The target was the MBL fold metallo-hydrolase from a Berkelbacteria bacterium, possibly a single domain of it.

Target sequence: MQLTRTTDALAQVKTKQATLTLNDGITIKPDASVGSGAKTLPGPGEYEVADIFAEVSPDLAHFHAEDLTLAYLGHRKRAVTDDELGDLENVDVLLVAVDSENPDELAAITKLTAAIEPRIIVLIGADPTTFAKLRGTPPEVVETLKLSRKELPEEESLAYILK

Starting nanobody, numbered sequentially along the chain: QVQLVESGGGSVQAGGSLRLSCAASGTKYSPNDYGWFRQAPGKEREGVAALEVIIDLKYYADSVKGRFTVSLDNAKNTVYLQMNSLKPEDTALYYCAANFGSSDLLHQPEGWDYWGQGTQVTVSA

Structure prediction before any mutation:
């Protein structure tokens, strides 16, 4: 699984069989060997395509692909509920879009990551210096993040910022 | 004229299974989207499952996830709904729907052009 930031989207998640484009919506484009075309997910519900399982709610999406679980939080306008925290409890990767100039948003995300304890934290649009102060450790800033089940940290969370 | 004919409805006890079928006919073109909807008495018609054929995308409403499976026999233009672990709350008139163009509203009745007459599913406690 490979994560990048694009000029046209907040994030792109590439698997062996498909590319997810994550912005205000979720678009899935299967690899040409699986099918041709792309589909924007029309709303909340459960979706299956190209060996990707997606569970979509109004403000949260949960993906299972390549033996990894990934939660996507776009720009949130409200706090995560207790029910949403329960849904996020066992994710491997937490992907969050933030406004890099809003320290209140980054502080809420830092608290959220402490509650969820994902193995990997991925931020889009976060200011590295502000996040380092709030978390107490600097994130790694990368253009491309490659992930696999075998390479996940065993007991700690690693934080990345996609540039 | 496009016709959608549902079959496989009936009565079953809670925990049982049913398989619904919907055959599309009356056109030389195959549908791009197939959908299953349901309507209980006094309630609005709600989306249950859908299949977009080109990329083999399947959609399920939260109320049926893990229990229902949509599938397609493309050679027969026939969509199926396998319903397992049925609950009394699943009791409804089940409708098949189809589109020949793309829809961005797979989960809402307004996103669908063609409808069947429905088949009754009754789940007793």
């Amino acid at each position: 699984m490979q994560l990048t930031r694009t000029t046209d989207a907040l994030a792109q998640v590439k698997t062996k069989q498909a590319t997810l484009t994550l912005n205000d919506g979720i678009t899935i484009k299967p690899d040409a060997s699986v099918g041709s075309g792309a589909k924007t997910l029309p709303g909340p519900g459960e979706y299956e395509v190209a060996d990707i399982f997606a569970e979509v709610s109004p403000d949260l999406a949960h993906f299972h692909a390549e033996d990894l679980t990934l939660a996507y939080l776009g720009h949130r306008k409200r706090a995560v509920t207790d029910d949403e925290l329960g849904d996020l409890e066992n994710v491997d990767v937490l992907l969050v879009a933030v406004d890099s100039e809003n320290p209140d948003e980054l502080a809420a995300i830092t608290k959220l990551t402490a509650a969820i304890e994902p193995r990997i934290i991925v931020l889009i649009g976060a200011d590295p210096t502000t996040f380092a102060k709030l978390r107490g450790t600097p994130p790694e800033v990368v253009e491309t993040l490659k992930l696999s089940r075998k390479e996940l940290p065993e007991e700690e969370s690693l934080a990345y910022i996609l540039k | 004229q496009v016709q959608l004919v549902e079959s496989g409805g009936g009565s079953v006890q809670a925990g049982g299974s049913l398989r619904l079928s919907c055959a599309a006919s009356g056109t030389k073109y195959s549908p791009n989207d197939y959908g299953w909807f349901r309507q209980a008495p006094g309630k609005e018609r709600e989306g249950v499952a859908a299949l977009e054929v080109i990329i083999d995308l399947k959609y399920y409403a939260d109320s049926v996830k893990g229990r229902f499976t949509v599938s397609l026999d493309n050679a027969k233009n026939t969509v199926y709904l396998q319903m397992n672990s049925l609950k009394p709350e699943d009791t409804a008139l089940y409708y098949c729907a189809a589109n020949f163009g793309s829809s961005d509203l797979l989960h809402q009745p307004e996103g669908w052009d063609y409808w069947g007459q429905g088949t009754q599913v009754t789940v007793s406690a």

Every structure and binding effect described here was a computed prediction, not a measurement.

The first mutant, with arginine in place of Lys58 in CDR2, was predicted to bind about as tightly as the starting design. Arginine kept the backbone hydrogen bond to the target's Glu48 and added a salt bridge to it, with no evident benefit. The starting design remained the current lead.

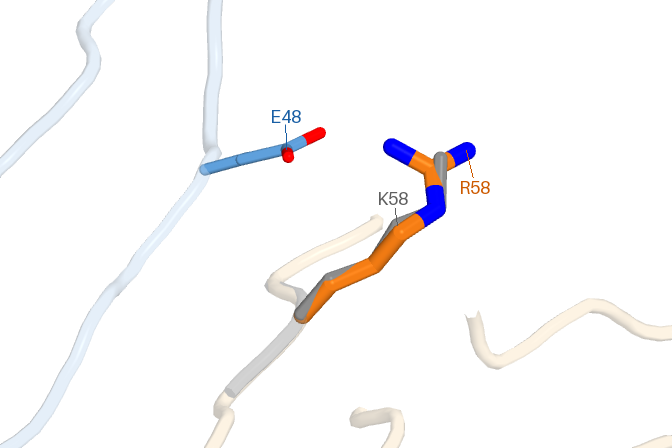
Arginine in place of Lys58 beside target Glu48, with the old side chain gray, the new one orange and the target blue. Here and below, any dashes link polar atoms that lie close in one sampled model; the text goes by what most predictions agree on, which may be fewer bonds.

Proline in place of Ile55, also in CDR2, made binding less likely, by the model. Isoleucine had rested against the target's Pro30, Gly37, Lys39 and Val49, whereas the mutant could not be placed reliably. Proline's short ring may have filled that patch poorly or strained the loop.

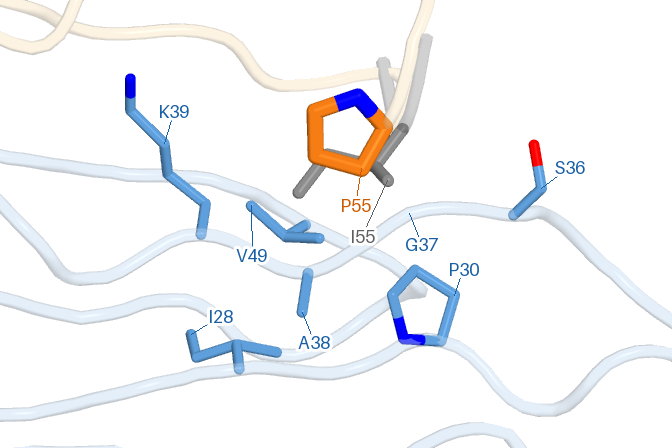
Proline in place of Ile55, near target Pro30, Gly37, Lys39 and Val49.

With arginine in place of Lys58 and isoleucine in place of Leu106 in CDR3, the nanobody was predicted to bind more tightly. Position 58 kept its backbone bond to target Glu48. Leu106 had only grazed target Lys39 and Pro42, while isoleucine settled against the proline ring. Since arginine alone had changed little, this nonpolar contact was the likelier source of the gain. The mutant became the current lead.

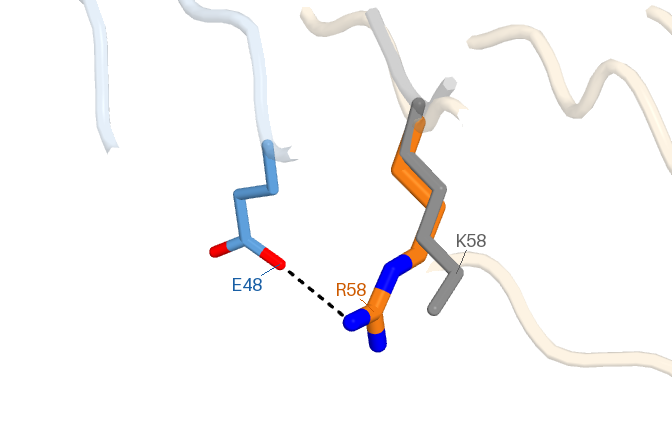
Arginine in place of Lys58, beside target Glu48.

Glutamate in place of Ile55, together with tyrosine in place of Ser103 in CDR3, made binding far less likely, by the model. In the current lead, Ile55 lay against target Pro30, Ala38 and Lys39, and Ser103 made a backbone hydrogen bond to that lysine. The mutant had no dependable binding position. Charge on a nonpolar patch or added bulk in CDR3 could each have been responsible.

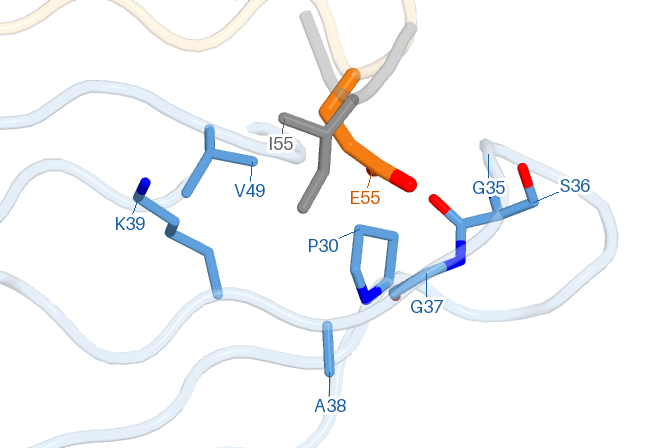
Glutamate in place of Ile55, overlaid on the earlier pose near target Pro30, Ala38 and Lys39.

A mutant carrying asparagine in place of Leu57 and leucine in place of Tyr59, both in CDR2, was predicted to bind much more weakly. Leu57 had covered target Lys39, Tyr47 and Val49, and Tyr59 had leaned on Tyr47. No clear arrangement emerged, perhaps because the pair removed both a hydrophobic side chain and an aromatic ring from the target's strand surface.

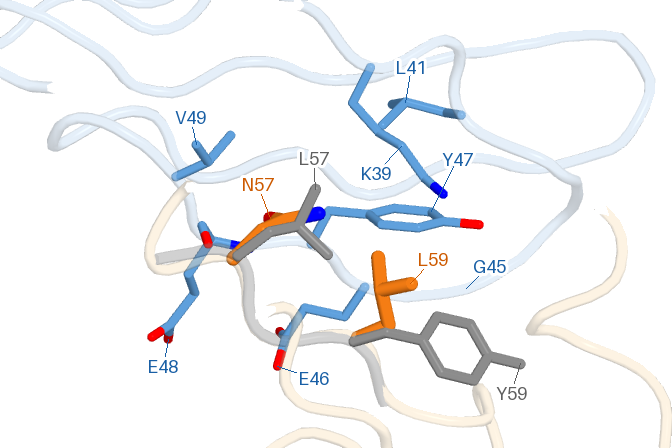
Asparagine in place of Leu57 and leucine in place of Tyr59, overlaid on the earlier pose near target Lys39, Tyr47 and Val49.

Leucine in place of Ile55 left the nanobody far less likely to bind, by the model. The fit against target Pro30, Ala38 and Lys39 gave way to an uncertain placement. Leucine matches isoleucine in size and hydrophobicity but branches farther from the backbone, so shape seemed to matter here.

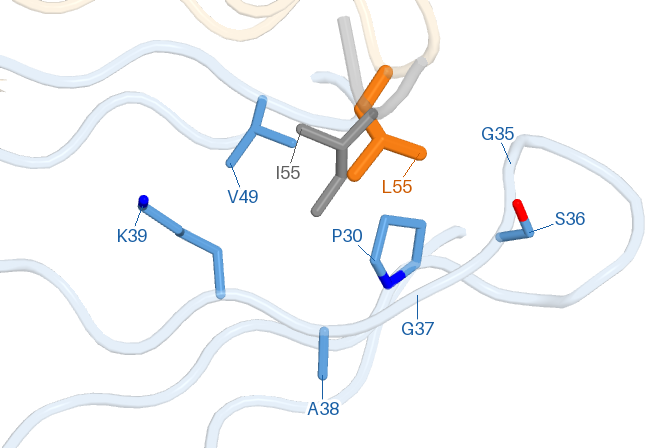
Leucine in place of Ile55, overlaid on the earlier pose near target Pro30, Ala38 and Lys39.

The next mutant had tryptophan in place of Leu57, glutamate in place of Tyr59, tryptophan in place of Asp104 and phenylalanine in place of His107, and was predicted to bind far more weakly. The original CDR2 pair had met target Tyr47, while in CDR3 Asp104 had skimmed target Lys39 and Pro42 and His107 had lain against Pro42. The complex was no longer well defined. Crowding by the new rings was plausible, but no single replacement could be blamed.

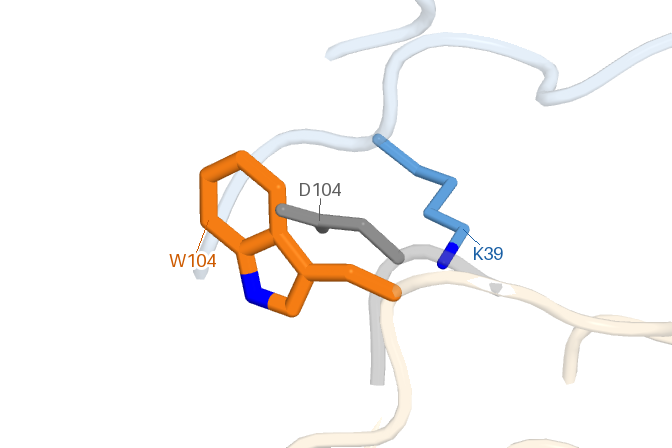
Tryptophan in place of Asp104, overlaid on the earlier pose beside target Lys39.

By the model, arginine in place of Ile55 made binding much less likely. No reliable pose remained. A long, positively charged side chain probably suited neither the nonpolar surface of target Pro30 and Ala38 nor the like charge of Lys39.

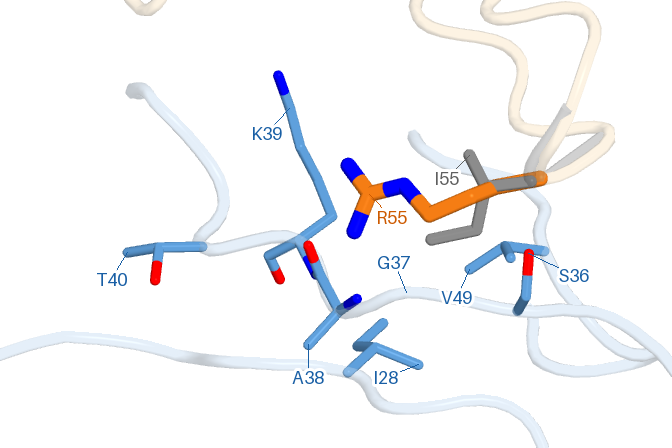
Arginine in place of Ile55, overlaid on the earlier pose near target Ala38, Lys39 and Val49.

Asparagine in place of His107 was predicted to tighten binding, and this mutant became the current lead. The smaller amide rested on target Pro42 as histidine had, while the binder's Ile106 lost its hold on that proline. These contacts did not explain the gain.

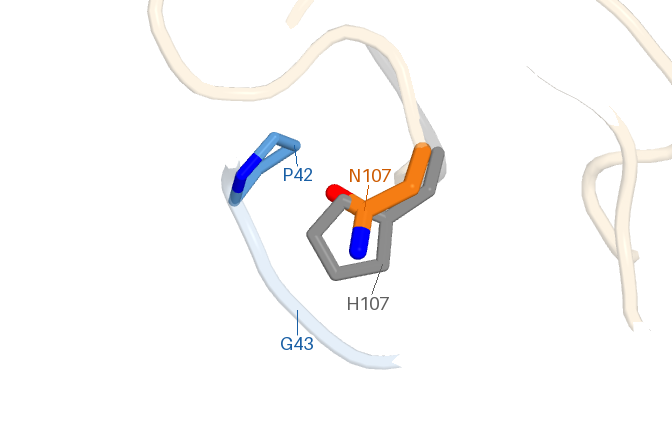
Asparagine in place of His107, beside target Pro42 and Gly43.

Asparagine in place of Ile55, combined with leucine in place of each of Arg58, Tyr59 and Asn107, gave a mutant far less likely to bind, by the model. The old residues had engaged the target's Pro30 and Lys39, Glu48, Tyr47, and Pro42, respectively. The mutant found no convincing placement. Losing Ile55 may have been enough, though the other replacements were not tested separately.

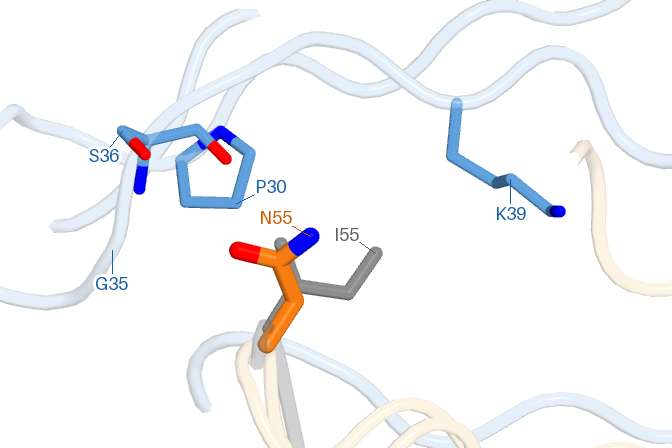
Asparagine in place of Ile55, overlaid on the earlier pose near target Pro30 and Lys39.

With arginine in place of both Ile55 and Tyr59, alanine in place of Ser103 and asparagine in place of Asp104, predicted binding was much weaker. The replacements involved the contacts with target Pro30, Tyr47 and Lys39, and the pose became unreliable. Arg55 had already been very costly alone, so little could be learned about the rest.

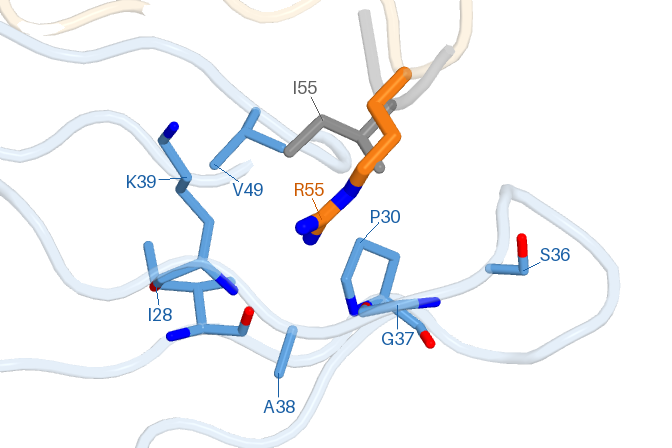
Arginine in place of Ile55, overlaid on the earlier pose near target Pro30, Lys39 and Val49.

Tyrosine in place of Glu52 in CDR2 was predicted to weaken binding. Glutamate had formed a salt bridge with target Lys39, whereas tyrosine merely lay against it. The binder's Ile106 regained target Pro42, but that apparently did not make up for the lost charge pair.

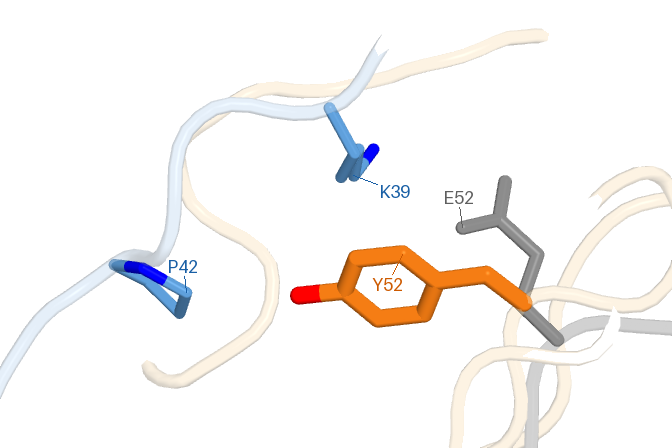
Tyrosine in place of Glu52, near target Lys39 and Pro42.

Lysine in place of Arg58 left the nanobody about as likely to bind, by the model, and the current lead stayed. Both residues made the same hydrogen bond to target Glu48, backbone to backbone, which probably explained why they were interchangeable.

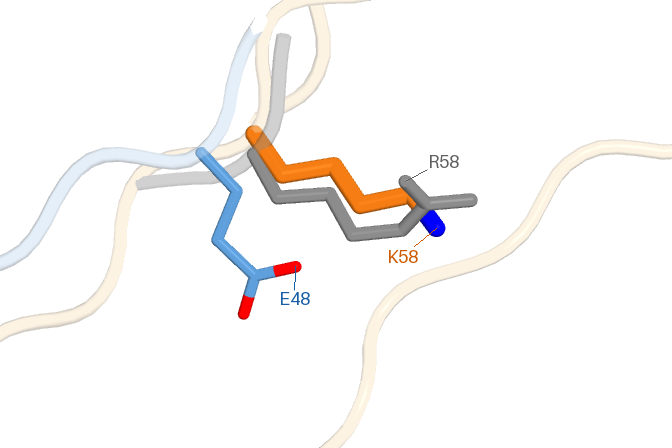
Lysine in place of Arg58, beside target Glu48.

A mutant with phenylalanine in place of Pro31, aspartate in place of Glu52, glycine in place of Asp56 and arginine in place of Gly101 was predicted to bind more weakly. Asp52 kept the salt bridge to target Lys39 and also nestled against it. Position 56 stayed at the fringe, near target Glu48 and Val49, and positions 31 (CDR1) and 101 (CDR3) made no lasting contact. The binder's Ile55 gained target Ala38 and its Ser102 bonded to Lys39, but framework Tyr60 stopped resting against target Glu46. Altered loop flexibility, from losing a proline and changing glycines, may have contributed.

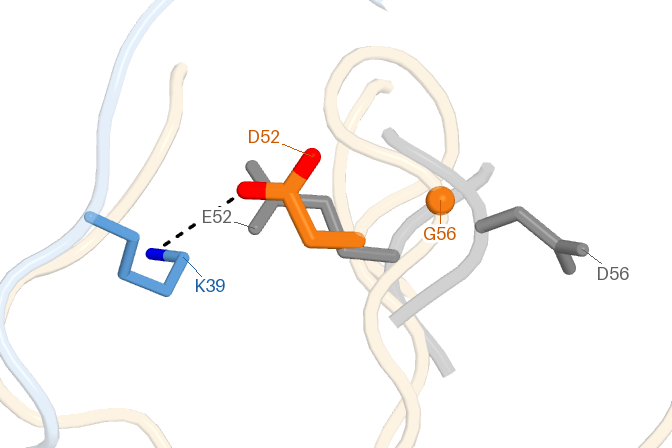
Aspartate in place of Glu52 and glycine in place of Asp56, with target Lys39.

Threonine in place of Ile55 made binding far less likely, by the model. Threonine still touched target Pro30, but traded Lys39 for Gly37. New hydrogen bonds, from the binder's Ile54 backbone to target Ser36 and from its Ser102 to target Lys39, did not compensate. Threonine branches like isoleucine but is smaller and polar, suggesting that branching alone was insufficient.

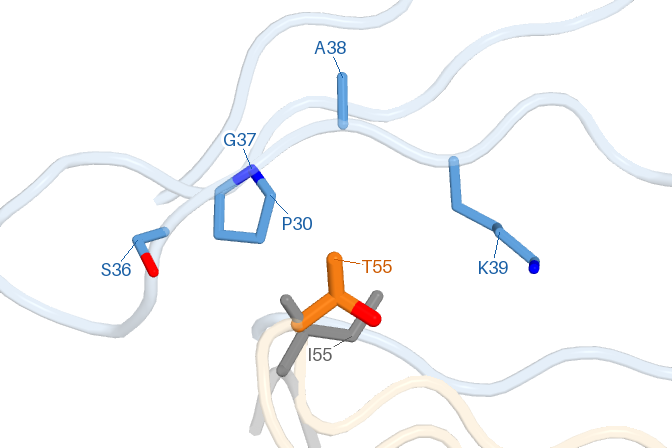
Threonine in place of Ile55, near target Pro30, Gly37 and Lys39.

Aspartate in place of Glu52, on its own, was predicted to bind more tightly and gave the new current lead. The shorter acid kept the salt bridge and added close contact with target Lys39, while the binder's Ile55 lost touch with that lysine. Aspartate may have held it more snugly. The earlier loss with Asp52 therefore probably came from the accompanying replacements.

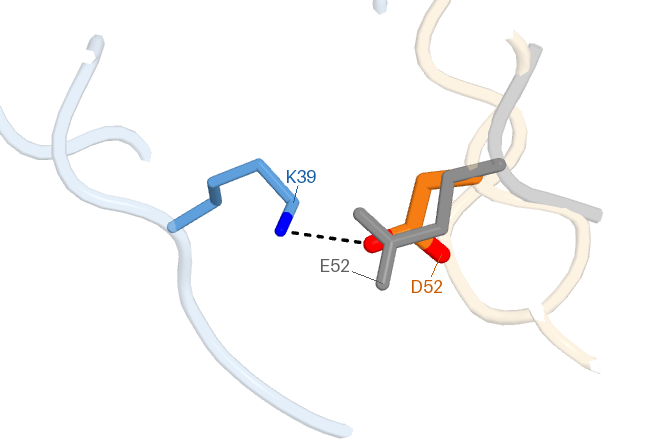
Aspartate in place of Glu52, beside target Lys39.

Serine in place of Tyr29 in CDR1 left predicted binding essentially unchanged, and was not kept. Neither residue engaged the target consistently. The binder's Ile106 returned to target Pro42, without apparent effect.

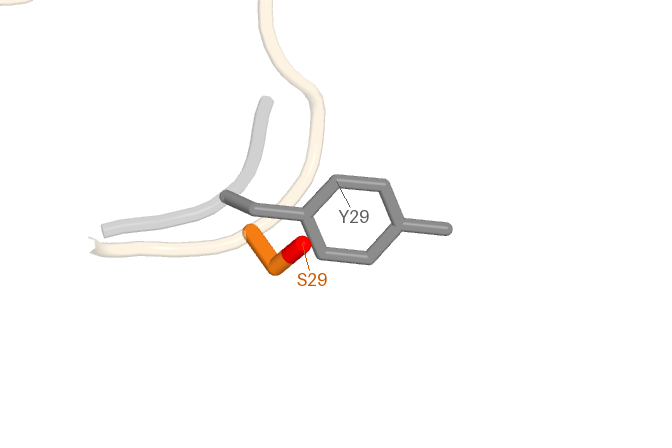
Serine in place of Tyr29, with no target residue close enough to be drawn.

Threonine in place of Lys28, lysine in place of Ser30, glutamate in place of Asp33 and arginine in place of Ile54 together made binding more likely, by the model. Positions 28 and 30 stayed clear of the target, and Arg54, like isoleucine, only brushed target Gly35 and Ser36. The longer Glu33 reached from CDR1 to form a salt bridge with target Lys39, where aspartate had made no regular contact, and the binder's Ile106 again met target Pro42. The bridge was a plausible contributor, but no mutant isolated it. All four replacements were kept.

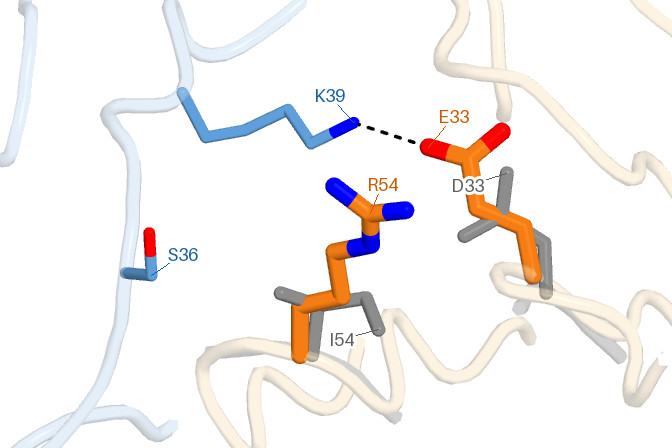
Arginine in place of Ile54 and glutamate in place of Asp33, near target Ser36 and Lys39.

This mutant was the best overall, with a confidently modelled interface, and was predicted to bind far more tightly than the starting design. It carried Thr28, Lys30, Glu33, Asp52, Arg54, Arg58, Ile106 and Asn107.

Final sequence: QVQLVESGGGSVQAGGSLRLSCAASGTTYKPNEYGWFRQAPGKEREGVAALDVRIDLRYYADSVKGRFTVSLDNAKNTVYLQMNSLKPEDTALYYCAANFGSSDLINQPEGWDYWGQGTQVTVSA

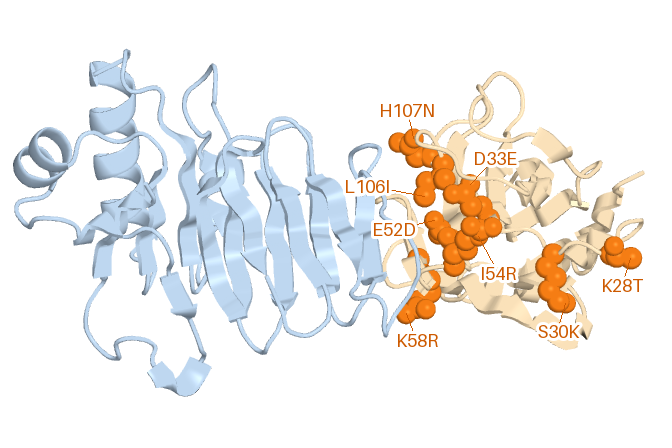
The whole final complex, with the target pale blue, the binder pale orange and side chains that differ from the start as orange spheres.

The predictions favored a binder that offered acids to the target's Lys39: aspartate at 52, possibly helped by glutamate at 33, alongside the backbone bond from Ser103. They favored isoleucine at 55 against target Pro30, where proline, leucine, arginine and threonine each did worse. Along the target's strand, the best design kept Leu57 against Val49, Tyr59 against Tyr47, and backbone bonds from position 58 (lysine or arginine) to Glu48 and from Tyr60 to Glu46, with framework Lys65 bridging to target Glu55. At target Pro42, the model preferred asparagine at 107 and probably isoleucine at 106. It argued against replacing Ile55 or giving up the negative charge at 52 and, less certainly because they only changed in combinations, against disturbing Leu57 and Tyr59.